# Designing a minibinder for an IrrE N-terminal-like domain

The target is an IrrE N-terminal-like domain-containing protein from Bacteria, and the binder is a 69-residue helical minibinder.

Target sequence: MGYYEKGIALELAKKFQTTNPFEIAEHLKIHVFYKNLHPSIMGFYKNYEGNQYICINENLNAQEQIITCSHELGHCLMHKDVNTPFLRTNTFLSVDKFERQANLFAVELLVPDENWHAYATELITINAISKHTGIPEDLLLLKYKKLSRFLV

Starting binder sequence: MTEEEEYKILEEILEYLKKKLEKNPNDIIWIFLLERLIGYLSKKNSKEFKSLKKRYIKLLKKYEKKRKK

Structure prediction before any mutation:
């Protein structure tokens, strides 16, 4: 599960020679801008008059901005009319189909298989990988659960 | 996160949006965010969240009418 989202992420990373979601958005002519949003809102996307926009909360730290941009980029690519902002309190294990797909796209873009295998060899736990990469455990669990039958 | 904590956060966001729209009634960004949050609340089933959604919709309608004038 998640092969569709992974395929899109890998194709874009190869095509544009980057996993940086801001660079990918620029190549796709998606407008990324920043606003002082409520602390509980990380960002949202909007299709408006034929253009795609990603709004990121300017108060996020750099890693949170990368994750938020990756998540909203997933919506831009797969879900043109989803009406849910990305909230800080949402888990990355959401049962909502569209939010889960955006999170799968984000983790597959930000944590390619080759990096994942290296981390799993050296860091052993999801907590250690999260601390090393700056990627939240909940997001890593989407990728880790696909492989987790060996780690109960 | 408990439903009680989520409800409180969504109430805080509503009050935040009221203030932003009062100061900036022509800034469409706050309308976009309001629409997105109404969509989020549409997925909630409890009476409390349905009532909160109605409060969000009331705010949207107030400022849609102002912008058309």
């Amino acid at each position: 599960m998640g092969y569709y989202e992974k395929g899109i992420a890998l194709e874009l990373a190869k095509k544009f020679q980057t996993t940086n979601p801001f660079e990918i958005a620029e190549h796709l002519k998606i407008h990324v801008f920043y606003k002082n949003l409520h602390p509980s809102i990380m960002g949202f996307y909007k299709n408006y008059e034929g253009n795609q926009y990603i709004c990121i909360n300017e108060n996020l730290n750099a890693q949170e901005q990368i994750i938020t941009c990756s998540h909203e980029l997933g919506h831009c690519l797969m879900h043109k009319d989803v009406n849910t902002p990305f909230l800080r309190t949402n888990t990355f294990l959401s049962v909502d189909k569209f939010e889960r797909q955006a999170n799968l796209f984000a983790v597959e873009l930000l944590v390619p298989d080759e990096n994942w295998h290296a981390y799993a060899t050296e860091l052993i736990t999801i907590n250690a990988i999260s601390k090393h990469t700056g990627i939240p455990e909940d997001l890593l669990l989407l990728k880790y659960k696909k492989l987790s039958r060996f780690l109960v | 996160m408990t439903e009680e904590e989520e409800y409180k956060i969504l109430e805080e966001i509503l009050e935040y949006l009221k203030k932003k729209l009062e100061k900036n009634p022509n800034d469409i960004i706050w309308i976009f965010l309001l629409e997105r949050l109404i969509g989020y609340l549409s997925k909630k089933n409890s009476k409390e969240f349905k009532s909160l959604k109605k409060r969000y919709i009331k705010l949207l309608k107030k400022y849609e009418k102002k912008r058309k004038k």

The site combined strand residues (Phe33, Lys35, Phe44, Tyr45, Lys46, Tyr48, Tyr53, Cys55) with loop residues (Asn36 to His38, Ser40, Ile41, Asn83 to Pro85, Leu87, Thr89). It therefore offered greasy and aromatic surface, two lysines and a polar loop. The starting binder met it mainly with helices 1 and 2. Every structure and every outcome below was computed, and none was measured in the laboratory.

Each round tested one or two edits on the template, the best design so far. The starting binder was the first template.

## Round 1: threonine in place of Lys20

Lys20, in the binder's helix 1, made only light contact with target Asn36. The edit put a shorter, uncharged side chain there.

It was predicted to be harmless, with binding about level, and the template stayed as it was. Thr20 had no lasting contact with the target. Elsewhere, binder Trp30 came against target Lys35, while Tyr16 lost its hydrogen bond to the backbone of His38. A side chain so lightly engaged probably had little to lose.

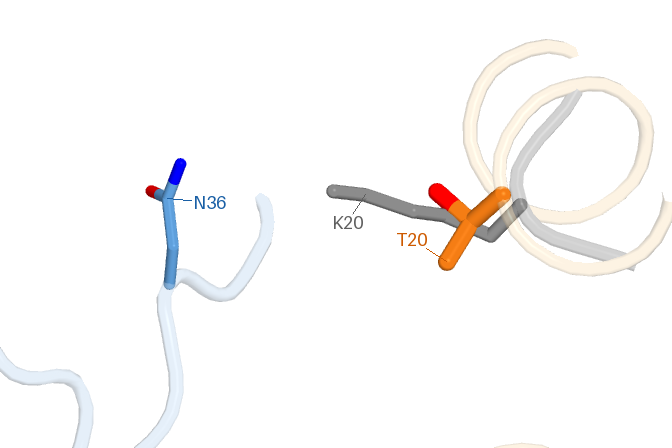
Binder Lys20 (gray) and the threonine that replaced it (orange), with target Asn36 in blue. Each close-up shows one of several predicted models, with close polar atoms joined by dashes; the text goes by what most predictions agree on, which may be fewer bonds.

## Round 2: arginine in place of Tyr16, asparagine in place of Leu37

Tyr16, in helix 1, lay against target Leu37 and His38, and its side chain hydrogen-bonded to the backbone of Asn36 and His38. The binder's own Leu37, in helix 2, sat against target Pro85.

The modelled interface neither improved nor deteriorated noticeably, so the template was kept. Arg16 held the bond to the Asn36 backbone, added one to the Asn36 side chain and still touched His38. Asn37 lost Pro85. The whole binder also settled differently, and Glu12 gained a hydrogen bond to His38. Arginine's own hydrogen-bonding ability may have made up for losing tyrosine.

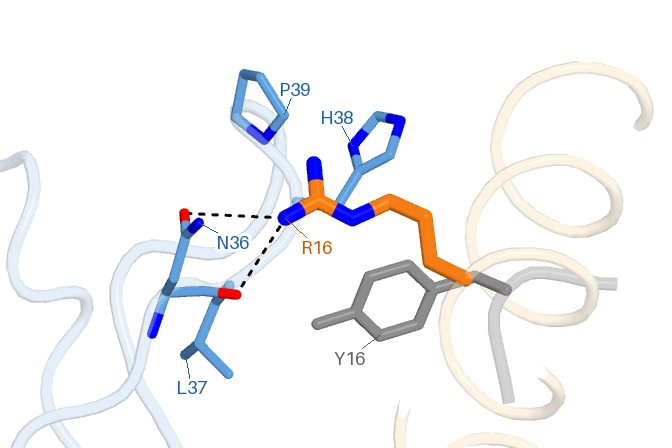
Arginine in place of binder Tyr16, beside target Asn36, Leu37, His38 and Pro39.

## Round 3: alanine in place of Glu35

Glu35, in helix 2, formed a salt bridge with target Lys46. Alanine is small and carries no charge.

By the model, this design was less likely to bind, and the template did not change. Ala35 only grazed Lys46 and Asn83. Ile28 also lost its contact with Tyr48, though Ile29 gained Phe44. The likely reason is the missing negative charge opposite the lysine.

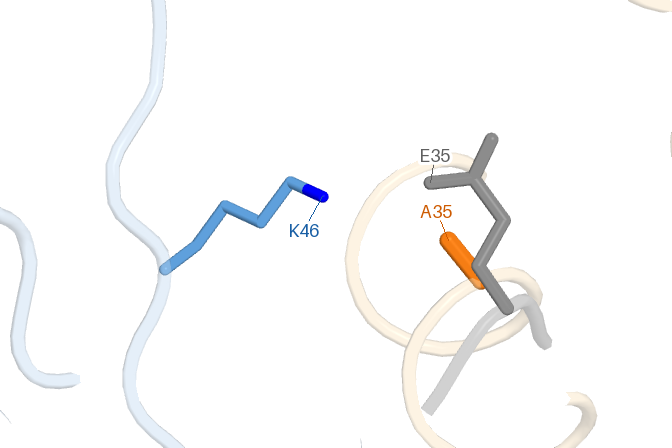
Alanine in place of binder Glu35, with target Lys46.

## Round 4: leucine in place of Ile9, tyrosine in place of Leu33

Ile9, in helix 1, lightly touched target Ser40 and Thr89. Leu33, in helix 2, was buried against Ile41 and Phe44.

Predicted binding was far weaker, and the template stood. Yet Leu9 rested more firmly on Ser40, and Tyr33 kept both old partners while adding target Leu37. The losses were elsewhere: Arg36 left Pro85 and Tyr40 left Leu87. These contacts do not account for so large a drop, and the pair cannot be separated here.

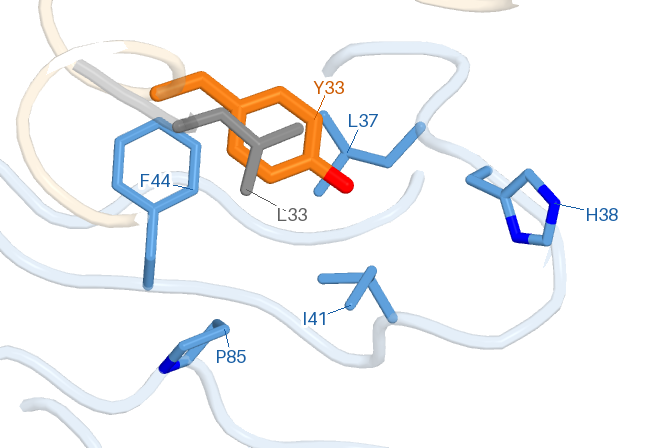
Tyrosine in place of binder Leu33, near target Leu37, His38, Ile41, Phe44 and Pro85.

## Round 5: methionine in place of Asp27, alanine in place of Gly39

Asp27, in the loop before helix 2, formed a salt bridge with target Lys35. Gly39, in helix 2, only brushed Asn83.

The modelled interface deteriorated, and the template was retained. Met27 kept no more than a slight touch on Lys35, whereas Ala39 settled against Asn83 and Ile29 reached Phe44. Losing the charge opposite Lys35 could explain the result, although Gly39 changed too.

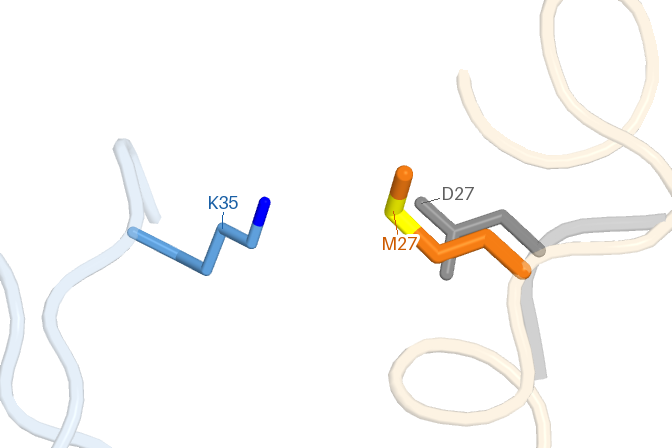
Methionine in place of binder Asp27, with target Lys35.

## Round 6: valine in place of Ile9

Ile9 made its same light contacts with target Ser40 and Thr89. Valine is slightly smaller and equally greasy.

The edit was predicted to make no real difference, and the template remained. Val9 still touched Ser40 lightly but no longer Thr89, and Ile28 lost Tyr48. With so little contact at stake, trimming the side chain probably mattered little.

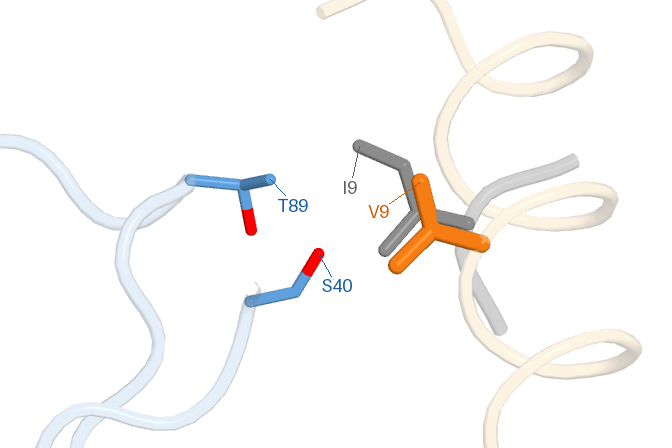
Valine in place of binder Ile9, with target Ser40 and Thr89.

## Round 7: methionine in place of Leu33

Leu33 was again the residue covering target Ile41 and Phe44. Methionine is also greasy, but longer and more flexible.

This single edit was predicted to be very harmful, so the template was unchanged. Met33 still covered both Ile41 and Phe44, but the binder shifted on the site. Tyr40 lost Leu87 and its backbone-to-backbone hydrogen bond with Asn83, and Tyr16 lost its bond to the His38 backbone. The contacts at position 33 alone do not explain the damage; the shift may be part of it.

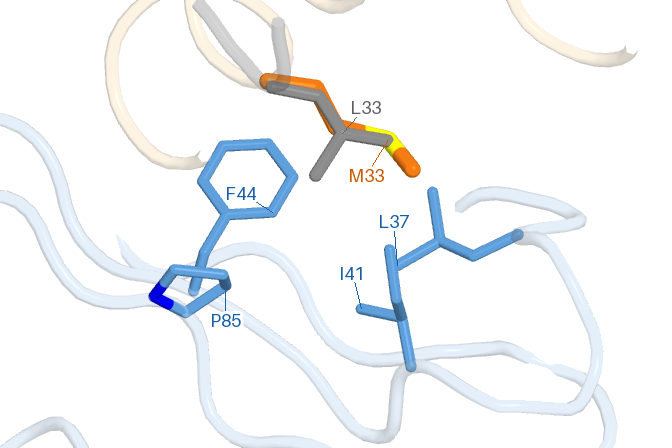
Methionine in place of binder Leu33, near target Leu37, Ile41, Phe44 and Pro85.

## Round 8: threonine in place of Ile9

This edit returned to Ile9 and its light touch on target Ser40 and Thr89, now with a side chain that carries a hydroxyl.

Once more the prediction was about level, and the template carried on. Thr9 grazed Ser40 and gave up Thr89. A polar group was apparently tolerated, perhaps because the position was only lightly engaged.

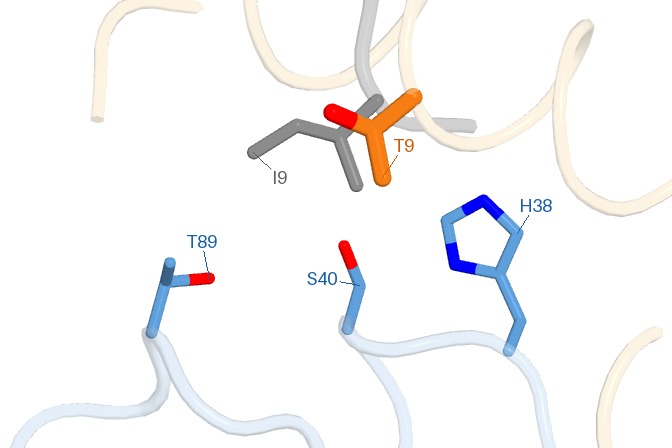
Threonine in place of binder Ile9, with target His38, Ser40 and Thr89.

## Round 9: tryptophan in place of Leu33, glutamine in place of Arg36

Leu33 covered target Ile41 and Phe44. Its neighbor Arg36 lay along Phe44, Tyr45, Asn83 and Pro85, and its side chain hydrogen-bonded to the backbone of Tyr45 and Val82.

By the model, the double edit was much less likely to bind, and the template stayed. No trustworthy placement of the binder emerged, so there are no new contacts to read. Tryptophan's bulk may have been too much for the space leucine filled, but glutamine's share is unknown.

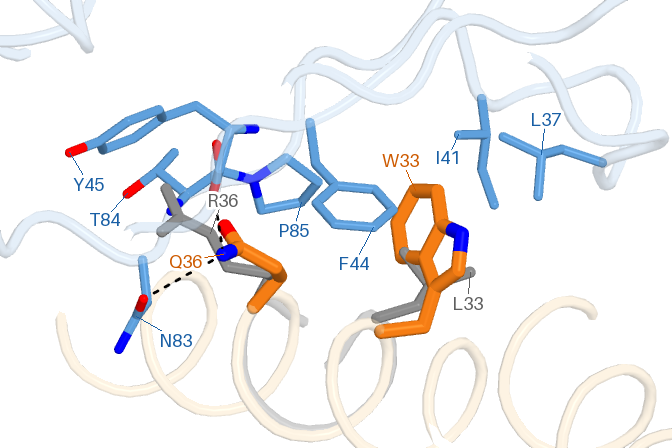
Tryptophan and glutamine in place of binder Leu33 and Arg36, near target Leu37, Ile41, Phe44, Tyr45, Asn83, Thr84 and Pro85.

## Round 10: isoleucine in place of Glu12, lysine in place of Glu35

Glu12, in helix 1, lightly touched target His38. Glu35 held its salt bridge with Lys46.

Predicted binding fell sharply, and the template was not replaced. Here too the model gave no placement it could trust. Lysine at position 35 would bring a positive charge toward the positive Lys46, a plausible cause of trouble, though the isoleucine may have contributed.

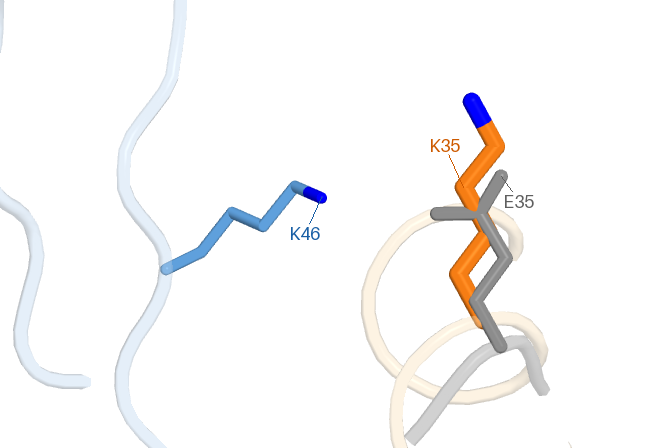
Lysine in place of binder Glu35, with target Lys46.

## Round 11: asparagine in place of Glu12, glutamate in place of Lys43

Glu12 was still only lightly against target His38. Lys43, in helix 2, hydrogen-bonded to Thr84 and formed a salt bridge with Asp96.

Together the edits were predicted to be harmless, and the template kept its place. Asn12 formed a hydrogen bond to His38, while Glu43 held on to nothing. Arg36 gained Thr84, and Tyr40 gained Pro85. Either the bridge to Asp96 was worth little, or the new contacts offset its loss.

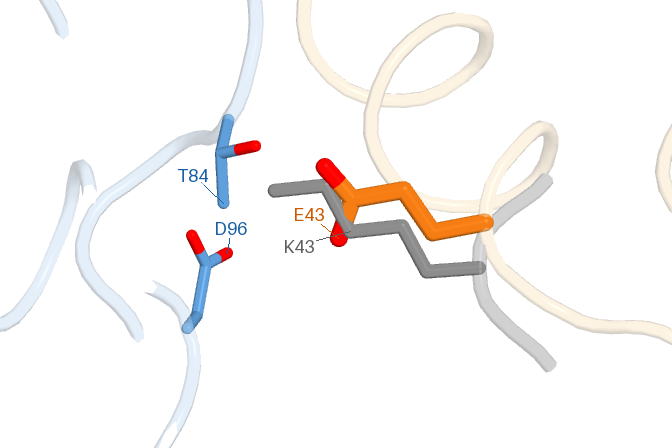
Glutamate in place of binder Lys43, with target Thr84 and Asp96.

## Round 12: leucine in place of Ile9

Here one edit from round 4 was tested alone. Ile9 still lightly touched target Ser40 and Thr89.

Predicted binding was practically unchanged, and so was the template. Leu9 sat more firmly on Ser40, without measurable reward in the prediction. Since leucine was harmless alone, the drop in round 4 more likely came from Tyr33, or from the two together.

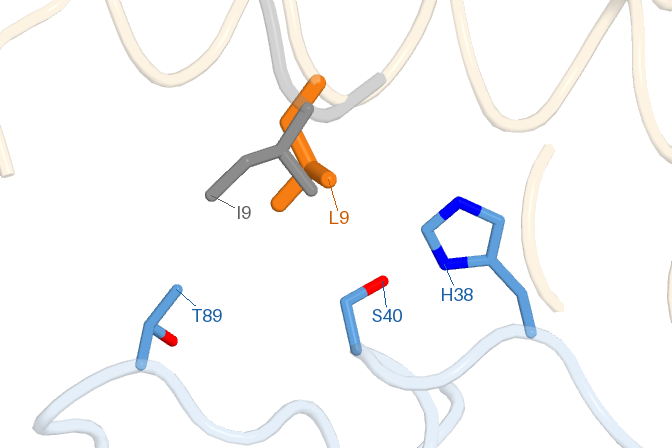
Leucine in place of binder Ile9, with target His38, Ser40 and Thr89.

## Round 13: arginine in place of Glu12, tyrosine in place of Phe32

Glu12 lightly touched target His38. Phe32, in helix 2, sat among Phe44, Lys46 and Tyr48.

The modelled interface became worse, and the template was left alone. Arg12 touched His38 no more than before. Tyr32 kept Lys46 but lost both aromatic partners, Ile28 lost Tyr48, and Arg36 lost its bond to the Val82 backbone. The added hydroxyl may suit this greasy setting poorly, though the arginine cannot be ruled out.

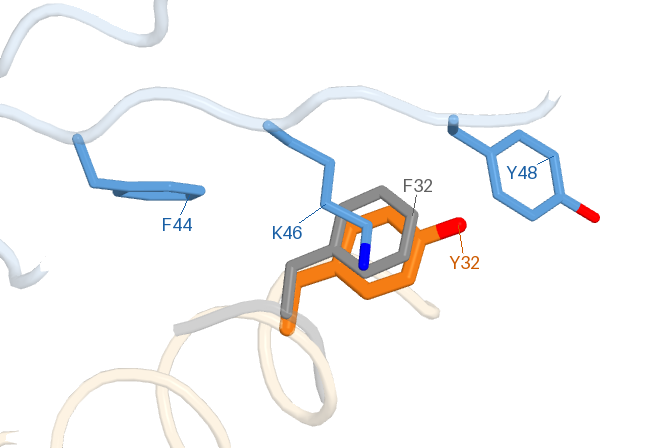
Tyrosine in place of binder Phe32, with target Phe44, Lys46 and Tyr48.

## Round 14: threonine in place of Arg36

Arg36 had the broad set of contacts described in round 9: Phe44, Tyr45, Asn83 and Pro85, plus hydrogen bonds to the backbone of Tyr45 and Val82. Threonine is much smaller and uncharged.

This design was more likely to bind, by the model, and became the new template, carrying Thr36 forward. Thr36 rested on Asn83, Thr84 and Pro85. Glu12 moved against His38, Trp30 against Lys35, and Phe32 added Tyr53. Tyr40 lost its contacts with Asn83 and Thr84, and Lys43 its bond to Thr84. The contacts do not clearly explain the gain; a compact side chain may simply fit better here.

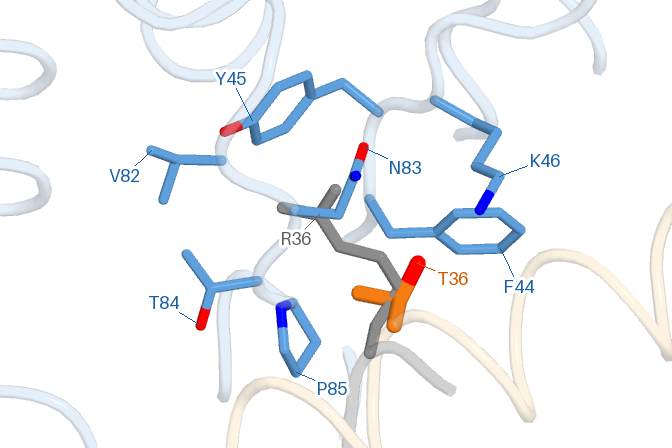
Threonine in place of binder Arg36, near target Phe44, Tyr45, Lys46, Val82, Asn83, Thr84 and Pro85.

## Round 15: alanine in place of Lys20, tyrosine in place of Leu33

Lys20 lightly touched target Asn36, and Leu33 covered Ile41 and Phe44. The tyrosine was the one from round 4, now beside Thr36.

Predicted binding was stronger, so both edits joined Thr36 in the new template. Ala20 made no lasting contact. Tyr33 kept Ile41 and Phe44, added Leu37, and hydrogen-bonded to the backbone of His38, a bond absent in round 4. Ile9 now pressed on His38 and Ser40. Tyrosine can offer both a ring and a hydroxyl, which may be why it suited this spot, but the two edits were not separated.

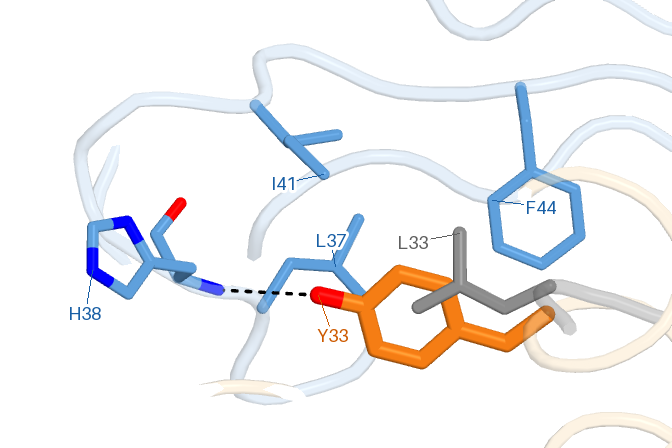
Tyrosine in place of binder Leu33, near target Leu37, His38, Ile41 and Phe44.

## Round 16: tryptophan in place of Ile29, methionine in place of Tyr40

Ile29, in helix 2, covered target Phe33, Lys35 and Cys55. Tyr40, farther along that helix, lay on Pro85 and Leu87.

The pair was predicted to be strongly harmful, and the template held. Trp29 kept Phe33 and Lys35 but exchanged Cys55 for Tyr53; Met40 kept both its partners. Tyr33 lost Ile41. Tryptophan's extra size may have disturbed the fit, but the contacts leave most of the drop unexplained.

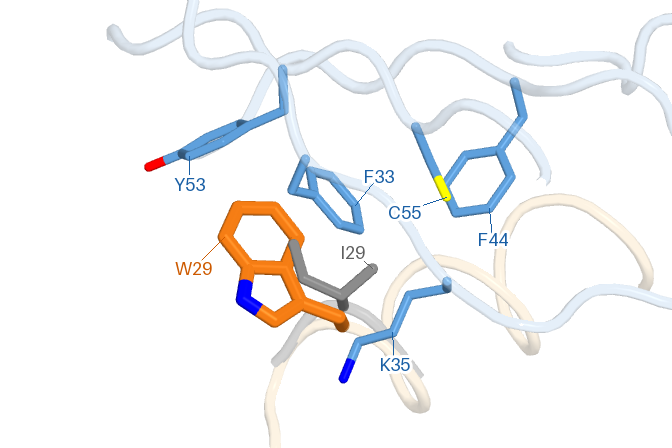
Tryptophan in place of binder Ile29, near target Phe33, Lys35, Phe44, Tyr53 and Cys55.

## Round 17: methionine in place of Ile9, alanine in place of Leu41

In this template Ile9 rested on target His38 and Ser40. Leu41, in helix 2, had no lasting contact with the target.

The modelled interface improved, and both edits passed into the new template. Met9 kept His38 and Ser40 and added Ile41 and Leu87, while Ala41 still touched nothing on the target. Methionine's longer, greasy side chain probably helped it reach the extra partners. How much the alanine contributed is unknown.

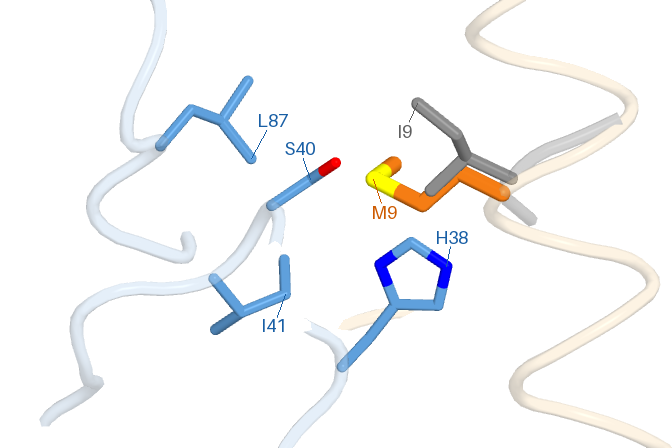
Methionine in place of binder Ile9, with target His38, Ser40, Ile41 and Leu87.

## Round 18: tyrosine in place of Arg67

Arg67, in helix 3, only skimmed target Tyr48.

The edit was predicted to be neutral, and the template was not updated. Tyr67 skimmed Tyr48 just as lightly, so a change of charge and shape there probably had little to act on.

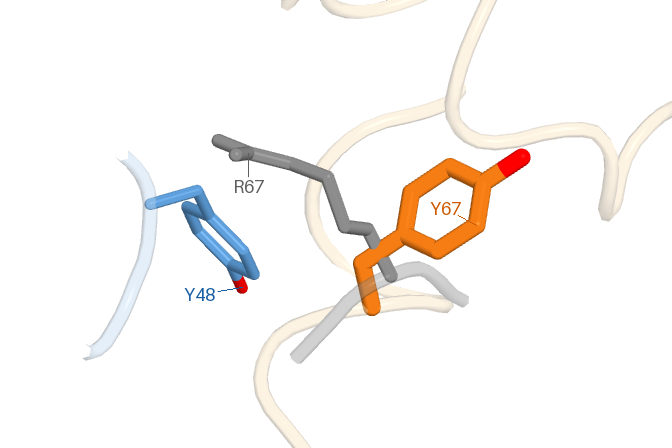
Tyrosine in place of binder Arg67, with target Tyr48.

## The final design

The best design overall was the template from round 17, with Met9, Ala20, Tyr33, Thr36 and Ala41. It was predicted to bind far better than the starting binder, with a confidently modelled interface.

Final binder sequence: MTEEEEYKMLEEILEYLKKALEKNPNDIIWIFYLETLIGYASKKNSKEFKSLKKRYIKLLKKYEKKRKK

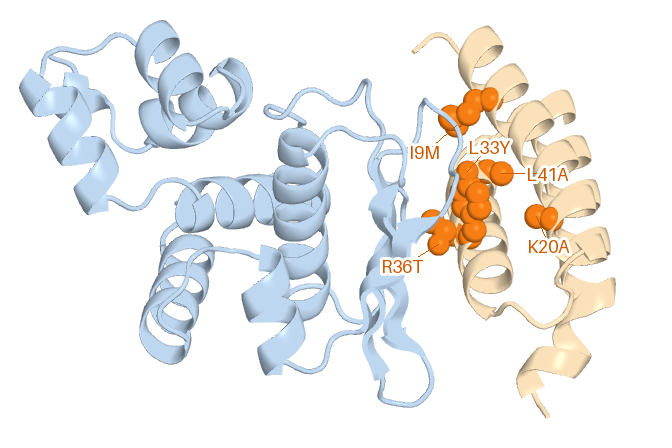
The whole final complex, with the target in pale blue, the binder in pale orange and the side chains that differ from the start as orange spheres.

## What this target wants from a binder

The predictions favored a greasy center in helix 2, with negative charges facing the target's lysines. Glu35 opposite Lys46 had the clearest support, since alanine alone weakened the prediction; lysine also failed there, though in a pair. Asp27 opposite Lys35 looked worth keeping, on the weaker evidence of a double edit.

Ile29 and Phe32 covered the strand residues, and the edits that included tryptophan at 29 or tyrosine at 32 fared worse. Tyr40 was best left on Pro85 and Leu87, again with doubt, because it changed only alongside Ile29.

Position 33 was sensitive and depended on its surroundings. Methionine failed alone, and tryptophan failed in a pair. Tyrosine failed beside Leu9 and Arg36, but was part of a gain beside Thr36 and Ala20. At position 36, compact threonine was favored over arginine.

Position 9 tolerated valine, threonine and leucine on the starting binder, while methionine accompanied a later gain, so a long greasy side chain is the reasonable choice. Positions 20 and 67 accepted change and offered little to build on.

The predictions advise against removing or reversing the charge facing Lys46, and against assuming that a bulkier side chain or an extra contact means stronger binding.